Interviewer: How does a nanobody grip a surface where greasy side chains sit right beside charged ones? That is the problem posed by this site on a CV_2116 domain-containing protein from Aliamphritea.

The target sequence is: MIKAQHKGFLIFAAPEELADGGKWSVRVLIQRNLNTASVSKQKYFRSKNTCDSREEAEAHSIFYALRVIDGKIPGQNTNSLFSVI

The starting nanobody is: DVQLVESGGGVVQPGGSLRLSCVASGYTSSSYLMGWYRQAPGKEREKVAHIFMDIFISYADSAKGRFTISRDESKNTVYLQMNSLRPEDTAAYYCRALNLFTSKTYWGQGTLVTVSS

A model of the two together, with the target as the first chain:
Amino acid sequence: MIKAQHKGFLIFAAPEELADGGKWSVRVLIQRNLNTASVSKQKYFRSKNTCDSREEAEAHSIFYALRVIDGKIPGQNTNSLFSVI
Amino acid sequence: DVQLVESGGGVVQPGGSLRLSCVASGYTSSSYLMGWYRQAPGKEREKVAHIFMDIFISYADSAKGRFTISRDESKNTVYLQMNSLRPEDTAAYYCRALNLFTSKTYWGQGTLVTVSS
């Protein structure tokens, strides 16, 4: 699993091979990087894009996560990772 | 459009080292997955290494521990340091830029690496 860090988040590239074969989803897990015993929150984010290989999908997934964290994807953000409930 | 120019290939003995350079123009590093690929005669082109900014680096199994991909932002250059070279590393080496917004791929012209005694 490919792992990165950005602005206090952990990023795990998690592409999935699509049912029609040969294509891979752009899917990433974003987790708060907490150094305490506090409850960590995490969420999967998906782009509409697909890729022709797992390795390309991994790179796209990391790139997509950076954009979500930086607030550059309309309708997707990390706000729920800070909620109490 | 992105233009990629490779250099640094040559003939070396087994155990030797080479450093390949890929100078890129018309690109912004924050939008591109950069990589090195190679193609030996009669074989399919294969990944050697990928790099995205200072965040993501990946190597093919054959390159791990011997090759290092790096970049110099100020020179728009991506490097491949190749150490402990073996005859099976003989190939044309290509720089690749993948636009992460559009998925468009750009290739350089290649630089030849020959490892033989």

Designer: The site is mostly helical, with target A59, I62, F63 and L66 lying among E55, E56, E58, H60 and R67. Strand residues I2, A4 and Q5 adjoin them. Binder L33, F52, F56, L98, L100 and F101 pack against this surface, while K47 and R96 form salt bridges with target E55 and E56, respectively. Numbering is sequential along each chain, with no antibody scheme. All structures and outcomes here are computed, not measured.

Interviewer: Would I to V at position 55, with R to K at position 96, be a step backward for this binder?

Designer: No, the prediction is more like standing still. In CDR2, I55 grazes target A4, I62 and L66, whereas valine packs on A4 alone. In CDR3, lysine loses the salt bridge to target E56, but binder S58 gains a hydrogen bond to target E55. These changes may offset each other. The starting sequence remains our working design.

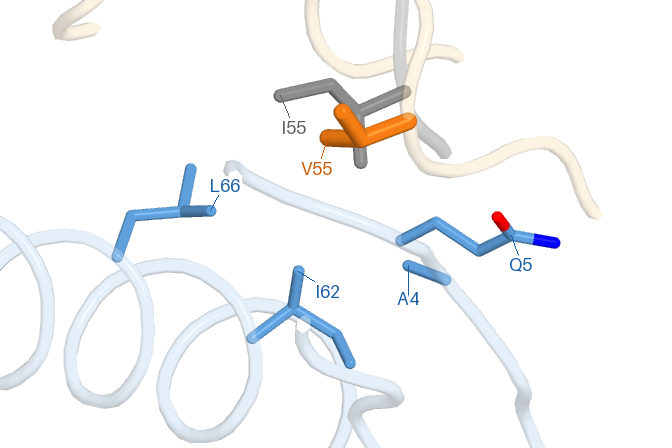
I to V at position 55 near target A4, Q5, I62 and L66, with the old side chain gray, the new one orange and target residues blue. Throughout, dashed lines are the polar contacts of just the one model drawn; the discussion ignores those that don't recur across predictions.

Interviewer: Is the mutant with F to R at position 52 and L to Y at position 100 a weaker or stronger partner?

Designer: Weaker, the prediction suggests. F52 in CDR2 normally rests on target F63 and L66, and L100 in CDR3 on H60 and F63. The mutant cannot be placed reliably. Both substitutions bring polar groups toward target F63, so either could be responsible.

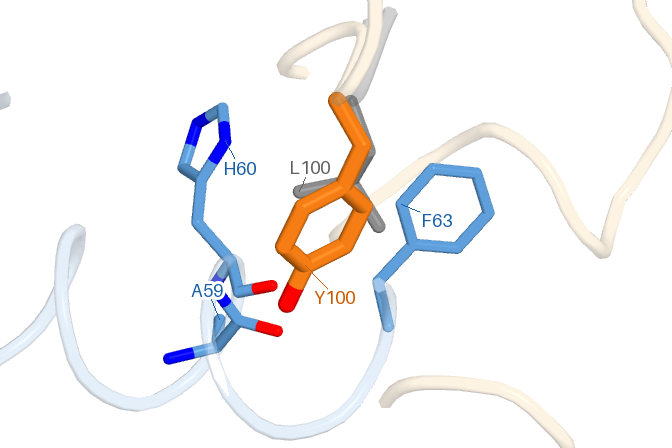
L to Y at position 100, overlaid on the earlier design's pose, near target A59, H60 and F63.

Interviewer: Does binding rise after F to Q at position 52 and L to P at position 98?

Designer: No, predicted binding falls, and the pose is uncertain. Glutamine replaces the ring against target F63 and L66 with an amide. Proline removes the leucine touching target E56 and may constrain CDR3. I cannot separate their effects.

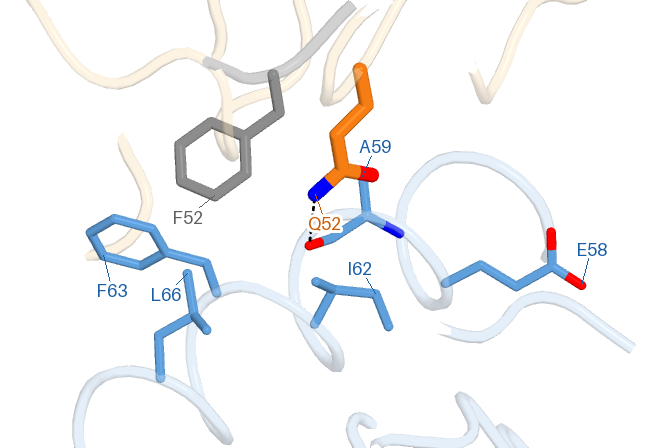
F to Q at position 52 near target E58, A59, I62, F63 and L66.

Interviewer: What is your verdict on I to L at position 55: a help, a hindrance, or neither?

Designer: A predicted help. Isoleucine only brushes target A4, I62 and L66, while leucine packs against all three. Its branch lies farther from the backbone, which probably lets the same bulk fit better where strand meets helix. This becomes the working design.

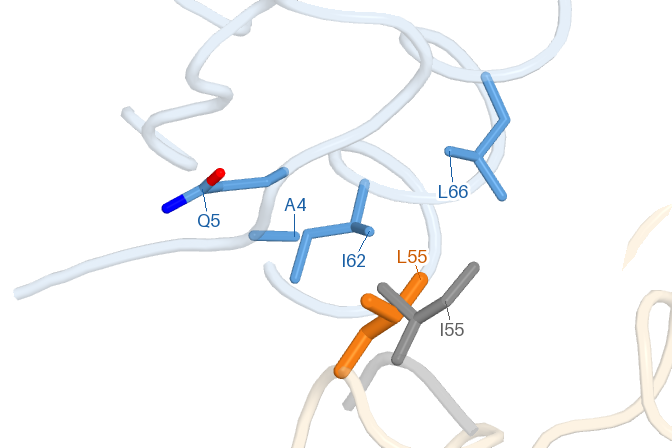
I to L at position 55 near target A4, Q5, I62 and L66.

Interviewer: How would you label L to Y at position 100 alone: gain, loss, or neutral?

Designer: A large predicted loss. Leucine's packing on target H60 and F63 gives way to no dependable arrangement. Perhaps tyrosine's hydroxyl would be buried without a partner, though I have no contacts to confirm that.

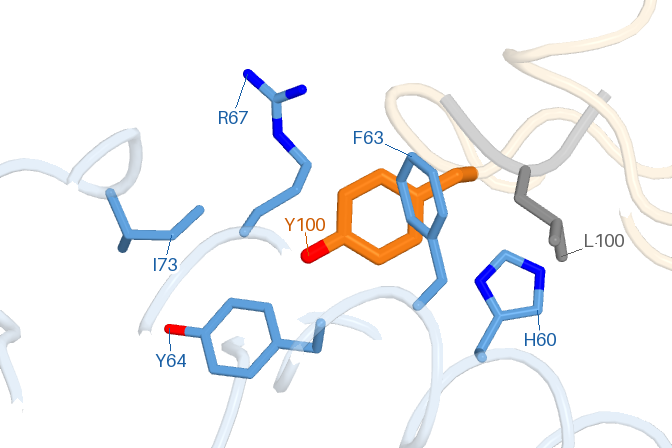
L to Y at position 100 near target H60, F63, Y64, R67 and I73.

Interviewer: Would L to N at position 33 set the binder back?

Designer: Yes, predicted binding worsens sharply. This CDR1 leucine lies against target E56 and A59, and with asparagine the model finds no convincing pose. Alanine's methyl group offers an amide nothing to hydrogen-bond with, which may explain the cost.

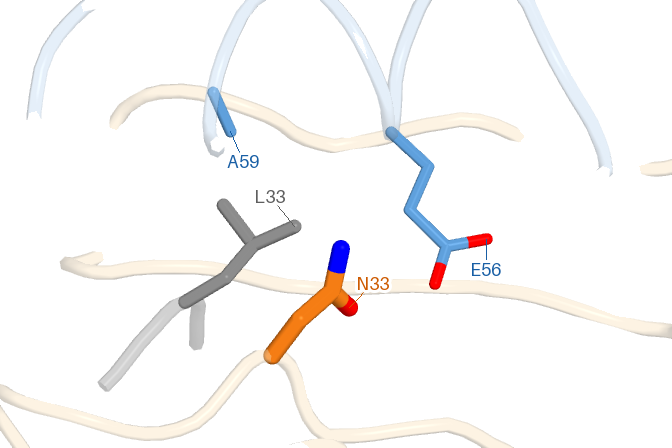
L to N at position 33 near target E56 and A59.

Interviewer: Does L to N at position 100 make a weaker or stronger partner?

Designer: Weaker, by prediction, and its placement is unresolved. Leucine covers the rings of target H60 and F63 with hydrocarbon. Asparagine is polar and probably gives up water there for little return.

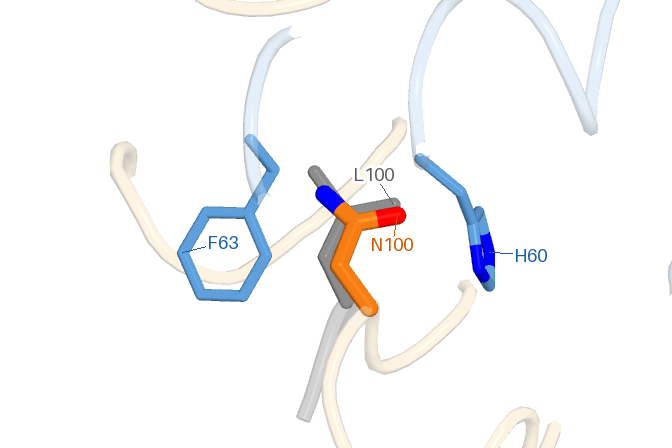
L to N at position 100 near target H60 and F63.

Interviewer: Can you determine whether binding rises after F to V at position 52?

Designer: It is predicted to fall steeply. In the working design, F52 spans target I62, F63 and L66, while the valine mutant has no trustworthy pose. Valine is hydrophobic too, so I infer that this position also needs reach or a broad ring.

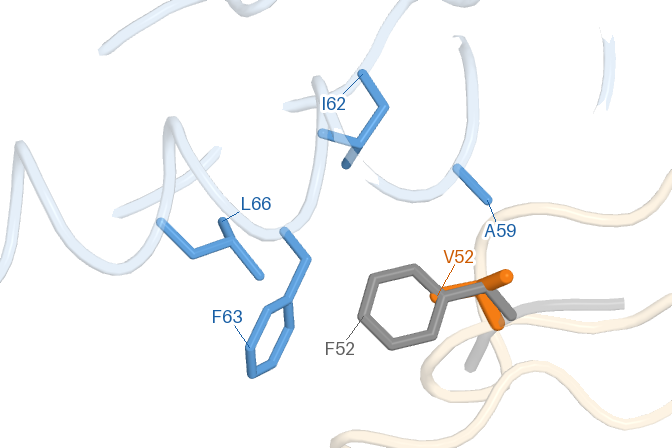
F to V at position 52 near target A59, I62, F63 and L66.

Interviewer: And your verdict on F to V at position 52 together with S to Y at position 58?

Designer: A major hindrance in the model, again without a settled pose. The ring at 52 is gone, and a bulky tyrosine replaces the CDR2 serine touching target E55. Valine alone already does badly, so I can say only that tyrosine does not rescue it.

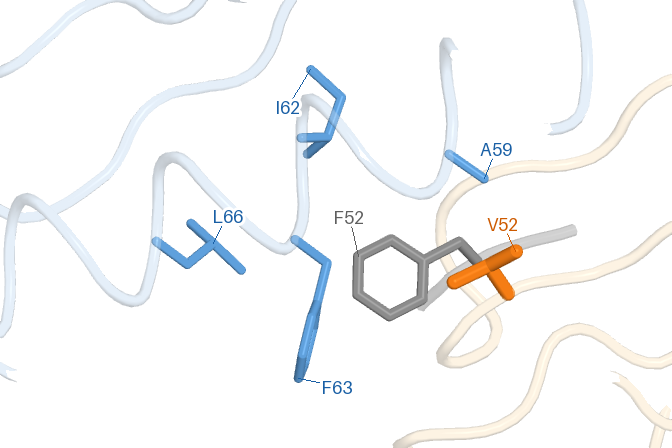
F to V at position 52 beside target A59, I62, F63 and L66.

Interviewer: Gain, loss, or neutral for L to H at position 100?

Designer: A large computed loss, with no clear binding geometry. Histidine offers a ring to target H60 and F63, but its two nitrogens favor water or hydrogen-bond partners. That polarity may be unwelcome where leucine sits.

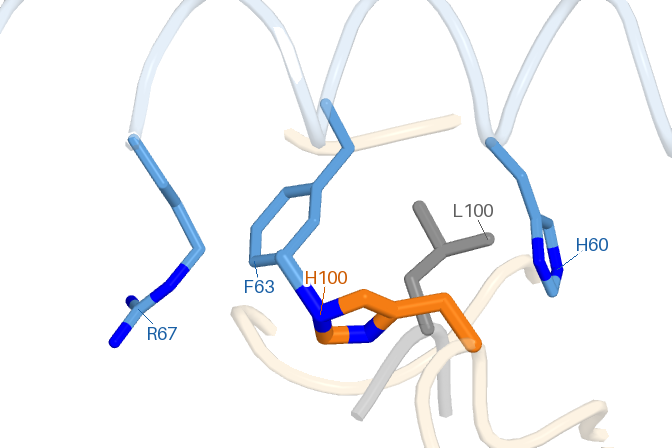
L to H at position 100 near target H60, F63 and R67.

Interviewer: Would L to K at position 100, with F to Y at position 101, be a step backward?

Designer: Yes, a long one according to the prediction. These CDR3 neighbors both normally touch target F63, with F101 also meeting R67. The mutant finds no reliable placement. Lysine's charge near target R67 is a plausible culprit, but this pair does not isolate it.

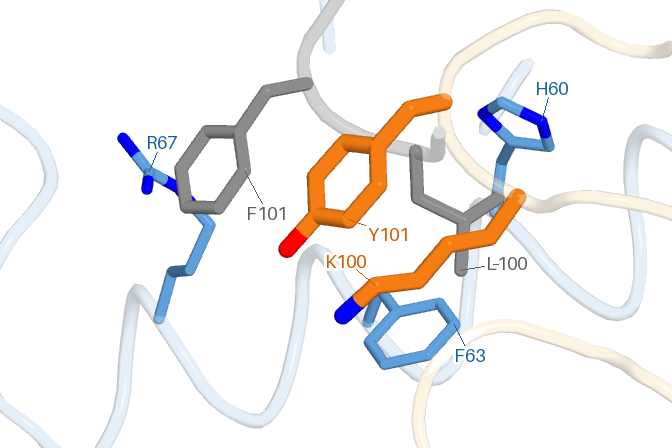
L to K at position 100 and F to Y at position 101 near target H60, F63 and R67.

Interviewer: Is the mutant with L to A at position 33 weaker or stronger?

Designer: Much weaker, it appears from the model, and its pose is in doubt. Alanine stays nonpolar but probably cannot reach target E56 and A59 as leucine does. Together with the asparagine result, that suggests a need for hydrophobic bulk.

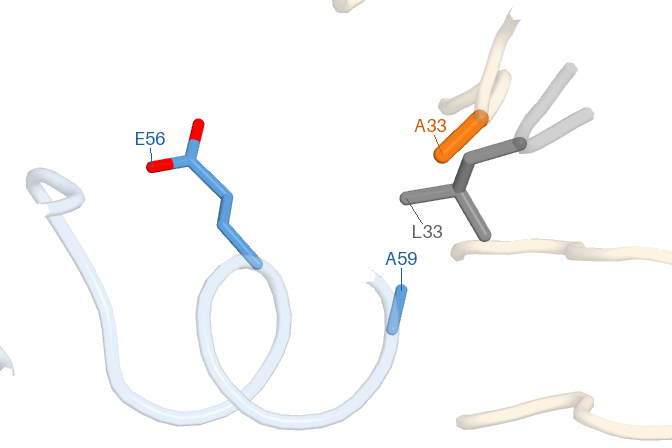
L to A at position 33 near target E56 and A59.

Interviewer: Does binding rise after L to F at position 100?

Designer: Yes, it is predicted to rise greatly. Phenylalanine keeps the contacts with target H60 and F63 and adds A59. Binder H50 also gains packing and a hydrogen bond with target E55. Since tyrosine, histidine and asparagine all fare poorly, this spot seems to welcome a larger side chain provided it is nonpolar. The working design now carries L55 and F100.

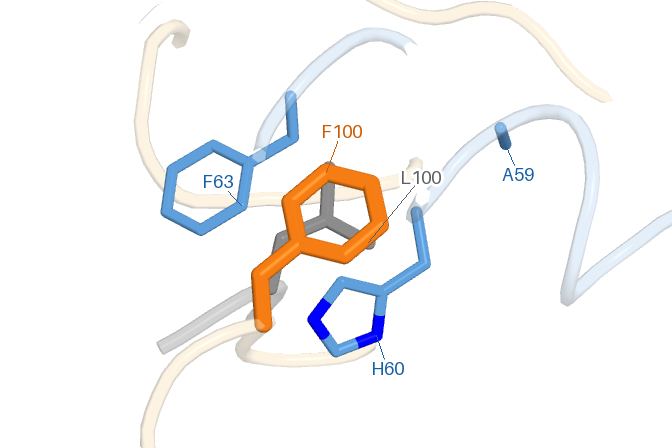
L to F at position 100 near target A59, H60 and F63.

Interviewer: Is F to I at position 56 a help, a hindrance, or neither?

Designer: Neither, really, in the prediction. This CDR2 ring touches target I2, E55, E58, A59 and I62, and isoleucine retains I2, E58 and A59. Target E55 also loses its hydrogen bond from binder H50 and its packing with S58. The contacts do not explain why this costs so little. We keep F56.

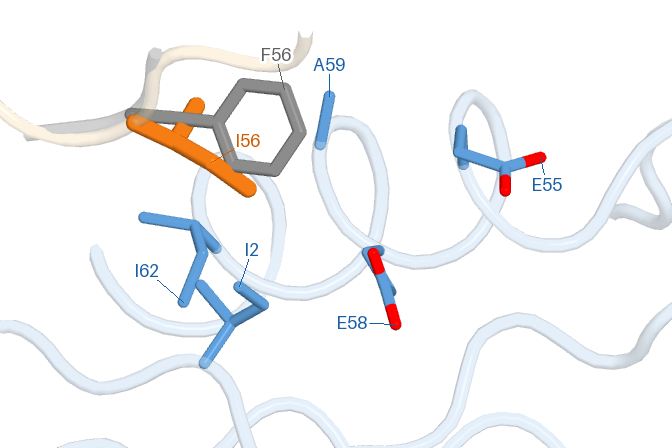
F to I at position 56 near target I2, E55, E58, A59 and I62.

Interviewer: How do you label H to M at position 50 with F to Y at position 56?

Designer: A predicted gain. In CDR2, methionine gives up histidine's hydrogen bond but still packs on target E55. Tyrosine preserves the phenylalanine's contacts and adds hydrogen bonds to target E58 and the backbone of E55. A hydroxyl plausibly suits this acidic edge, though neither substitution can take sole credit. Both enter the working design.

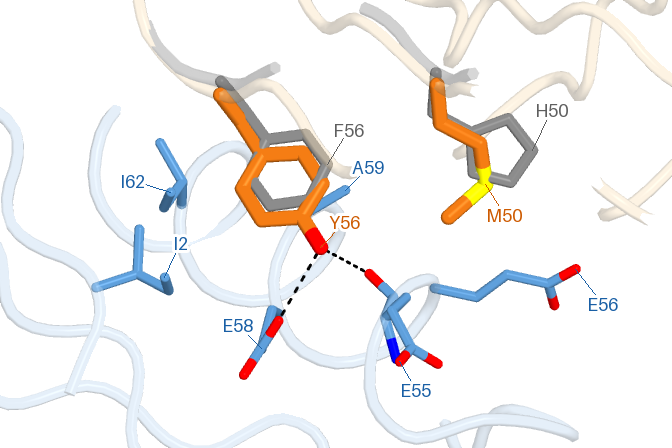
F to Y at position 56 and H to M at position 50 near target I2, E55, E56, E58, A59 and I62.

Interviewer: Would S to L at position 31 be a step backward?

Designer: Yes, predicted binding worsens greatly. This CDR1 serine only skims target F63, and the leucine mutant has no credible pose. The larger side chain may crowd the interface or disturb the loop, but such a faint original contact explains little.

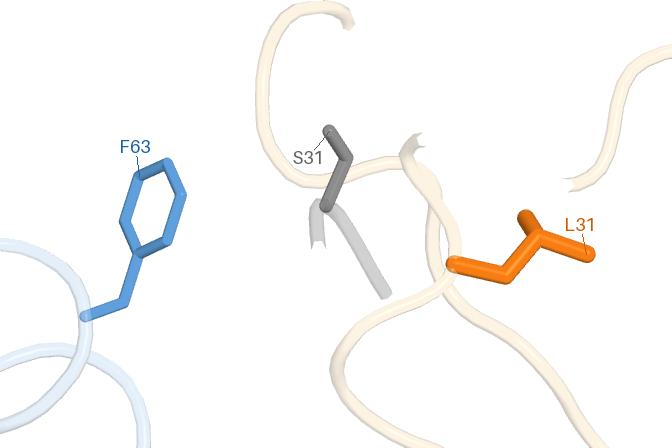
S to L at position 31, overlaid on the earlier design's pose, near target F63.

Interviewer: Is the mutant with just F to Y at position 101 a weaker or stronger partner?

Designer: Apparently neither, going by the model. Tyrosine still packs on target F63 and R67 and adds a hydrogen bond to R67, while binder Y56 loses its packing on target E55. The new bond may merely replace one with water. F101 stays.

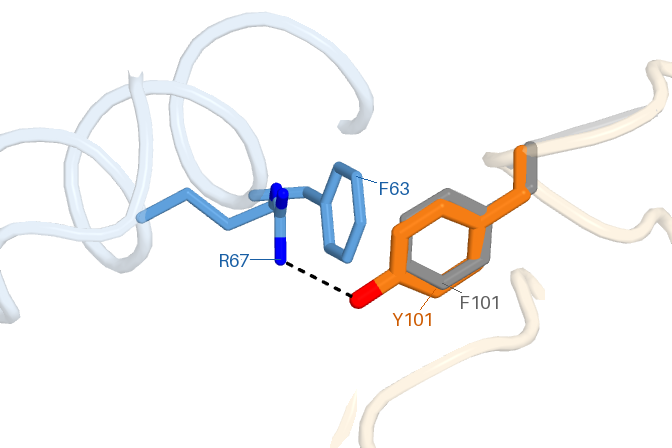
F to Y at position 101 near target F63 and R67.

Interviewer: Does binding rise after Y to N at position 56 and F to L at position 101?

Designer: No, the model has it falling. Asparagine makes no lasting target contact, forfeiting tyrosine's packing and hydrogen bonds, whereas leucine still meets target F63 and R67. CDR2 contacts also shift: binder F52 and L55 leave target L66, M53 picks it up, F52 gains target A59, and I57 meets target E55. That points toward position 56, without isolating it.

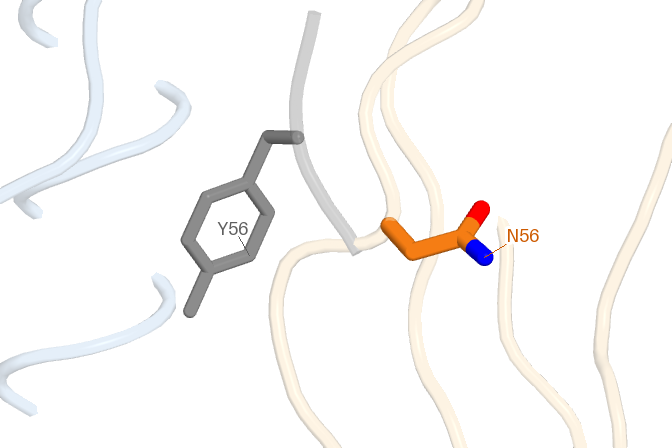
Y to N at position 56, with the old binder overlaid on the new pose and no target residue close enough to draw.

Interviewer: What is your verdict on L to I at position 33?

Designer: A predicted hindrance. Isoleucine keeps target A59 but loses E56, although binder M50 now touches that glutamate. The two side chains have the same size and similar greasiness, so leucine's shape probably matters as well.

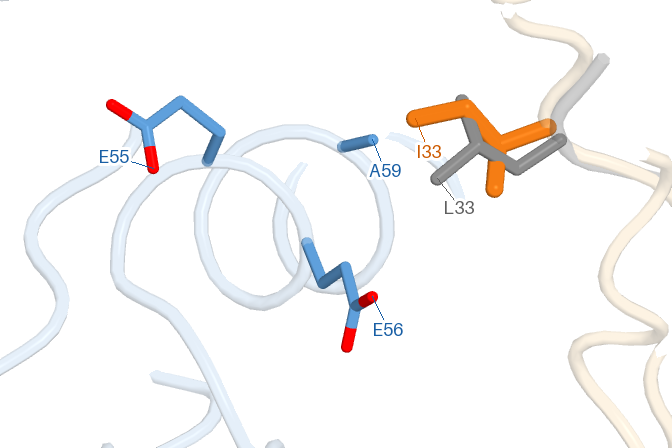
L to I at position 33 near target E55, E56 and A59.

Interviewer: Which design comes out best overall?

Designer: The working design with H to M at position 50, I to L at position 55, F to Y at position 56 and L to F at position 100. It is predicted to bind far better than the start, with a confidently modelled interface.

Its sequence is: DVQLVESGGGVVQPGGSLRLSCVASGYTSSSYLMGWYRQAPGKEREKVAMIFMDLYISYADSAKGRFTISRDESKNTVYLQMNSLRPEDTAAYYCRALNFFTSKTYWGQGTLVTVSS

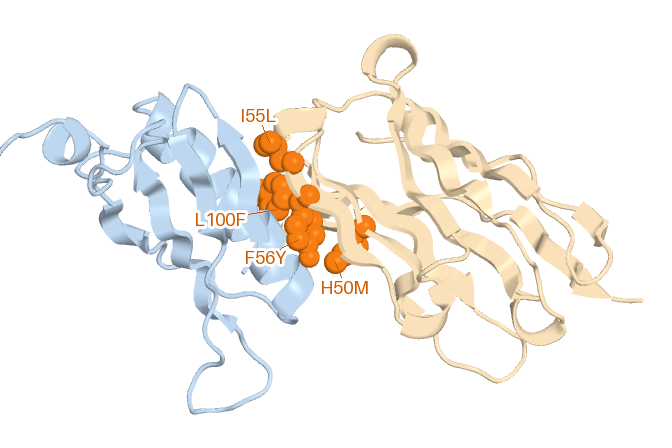
The final complex, with the target pale blue, the binder pale orange and side chains that differ from the start as orange spheres.

Interviewer: So what does this target want from a binder?

Designer: The predictions favor well-fitted hydrocarbon over the central patch: binder F52 on target I62, F63 and L66, F100 on A59, H60 and F63, and leucines at 33 and 55, against A59 and the strand-helix junction, respectively. Binder 101 accepts phenylalanine or tyrosine against target F63 and R67.

At the acidic edge, they favor Y56 paired with M50, alongside the retained salt bridges from K47 and R96 to target E55 and E56. They argue against polar groups at binder 100, shrinking 52, making 33 smaller, polar or differently branched, and putting leucine at 31. Polar groups appear best kept at the rim, where they can find partners.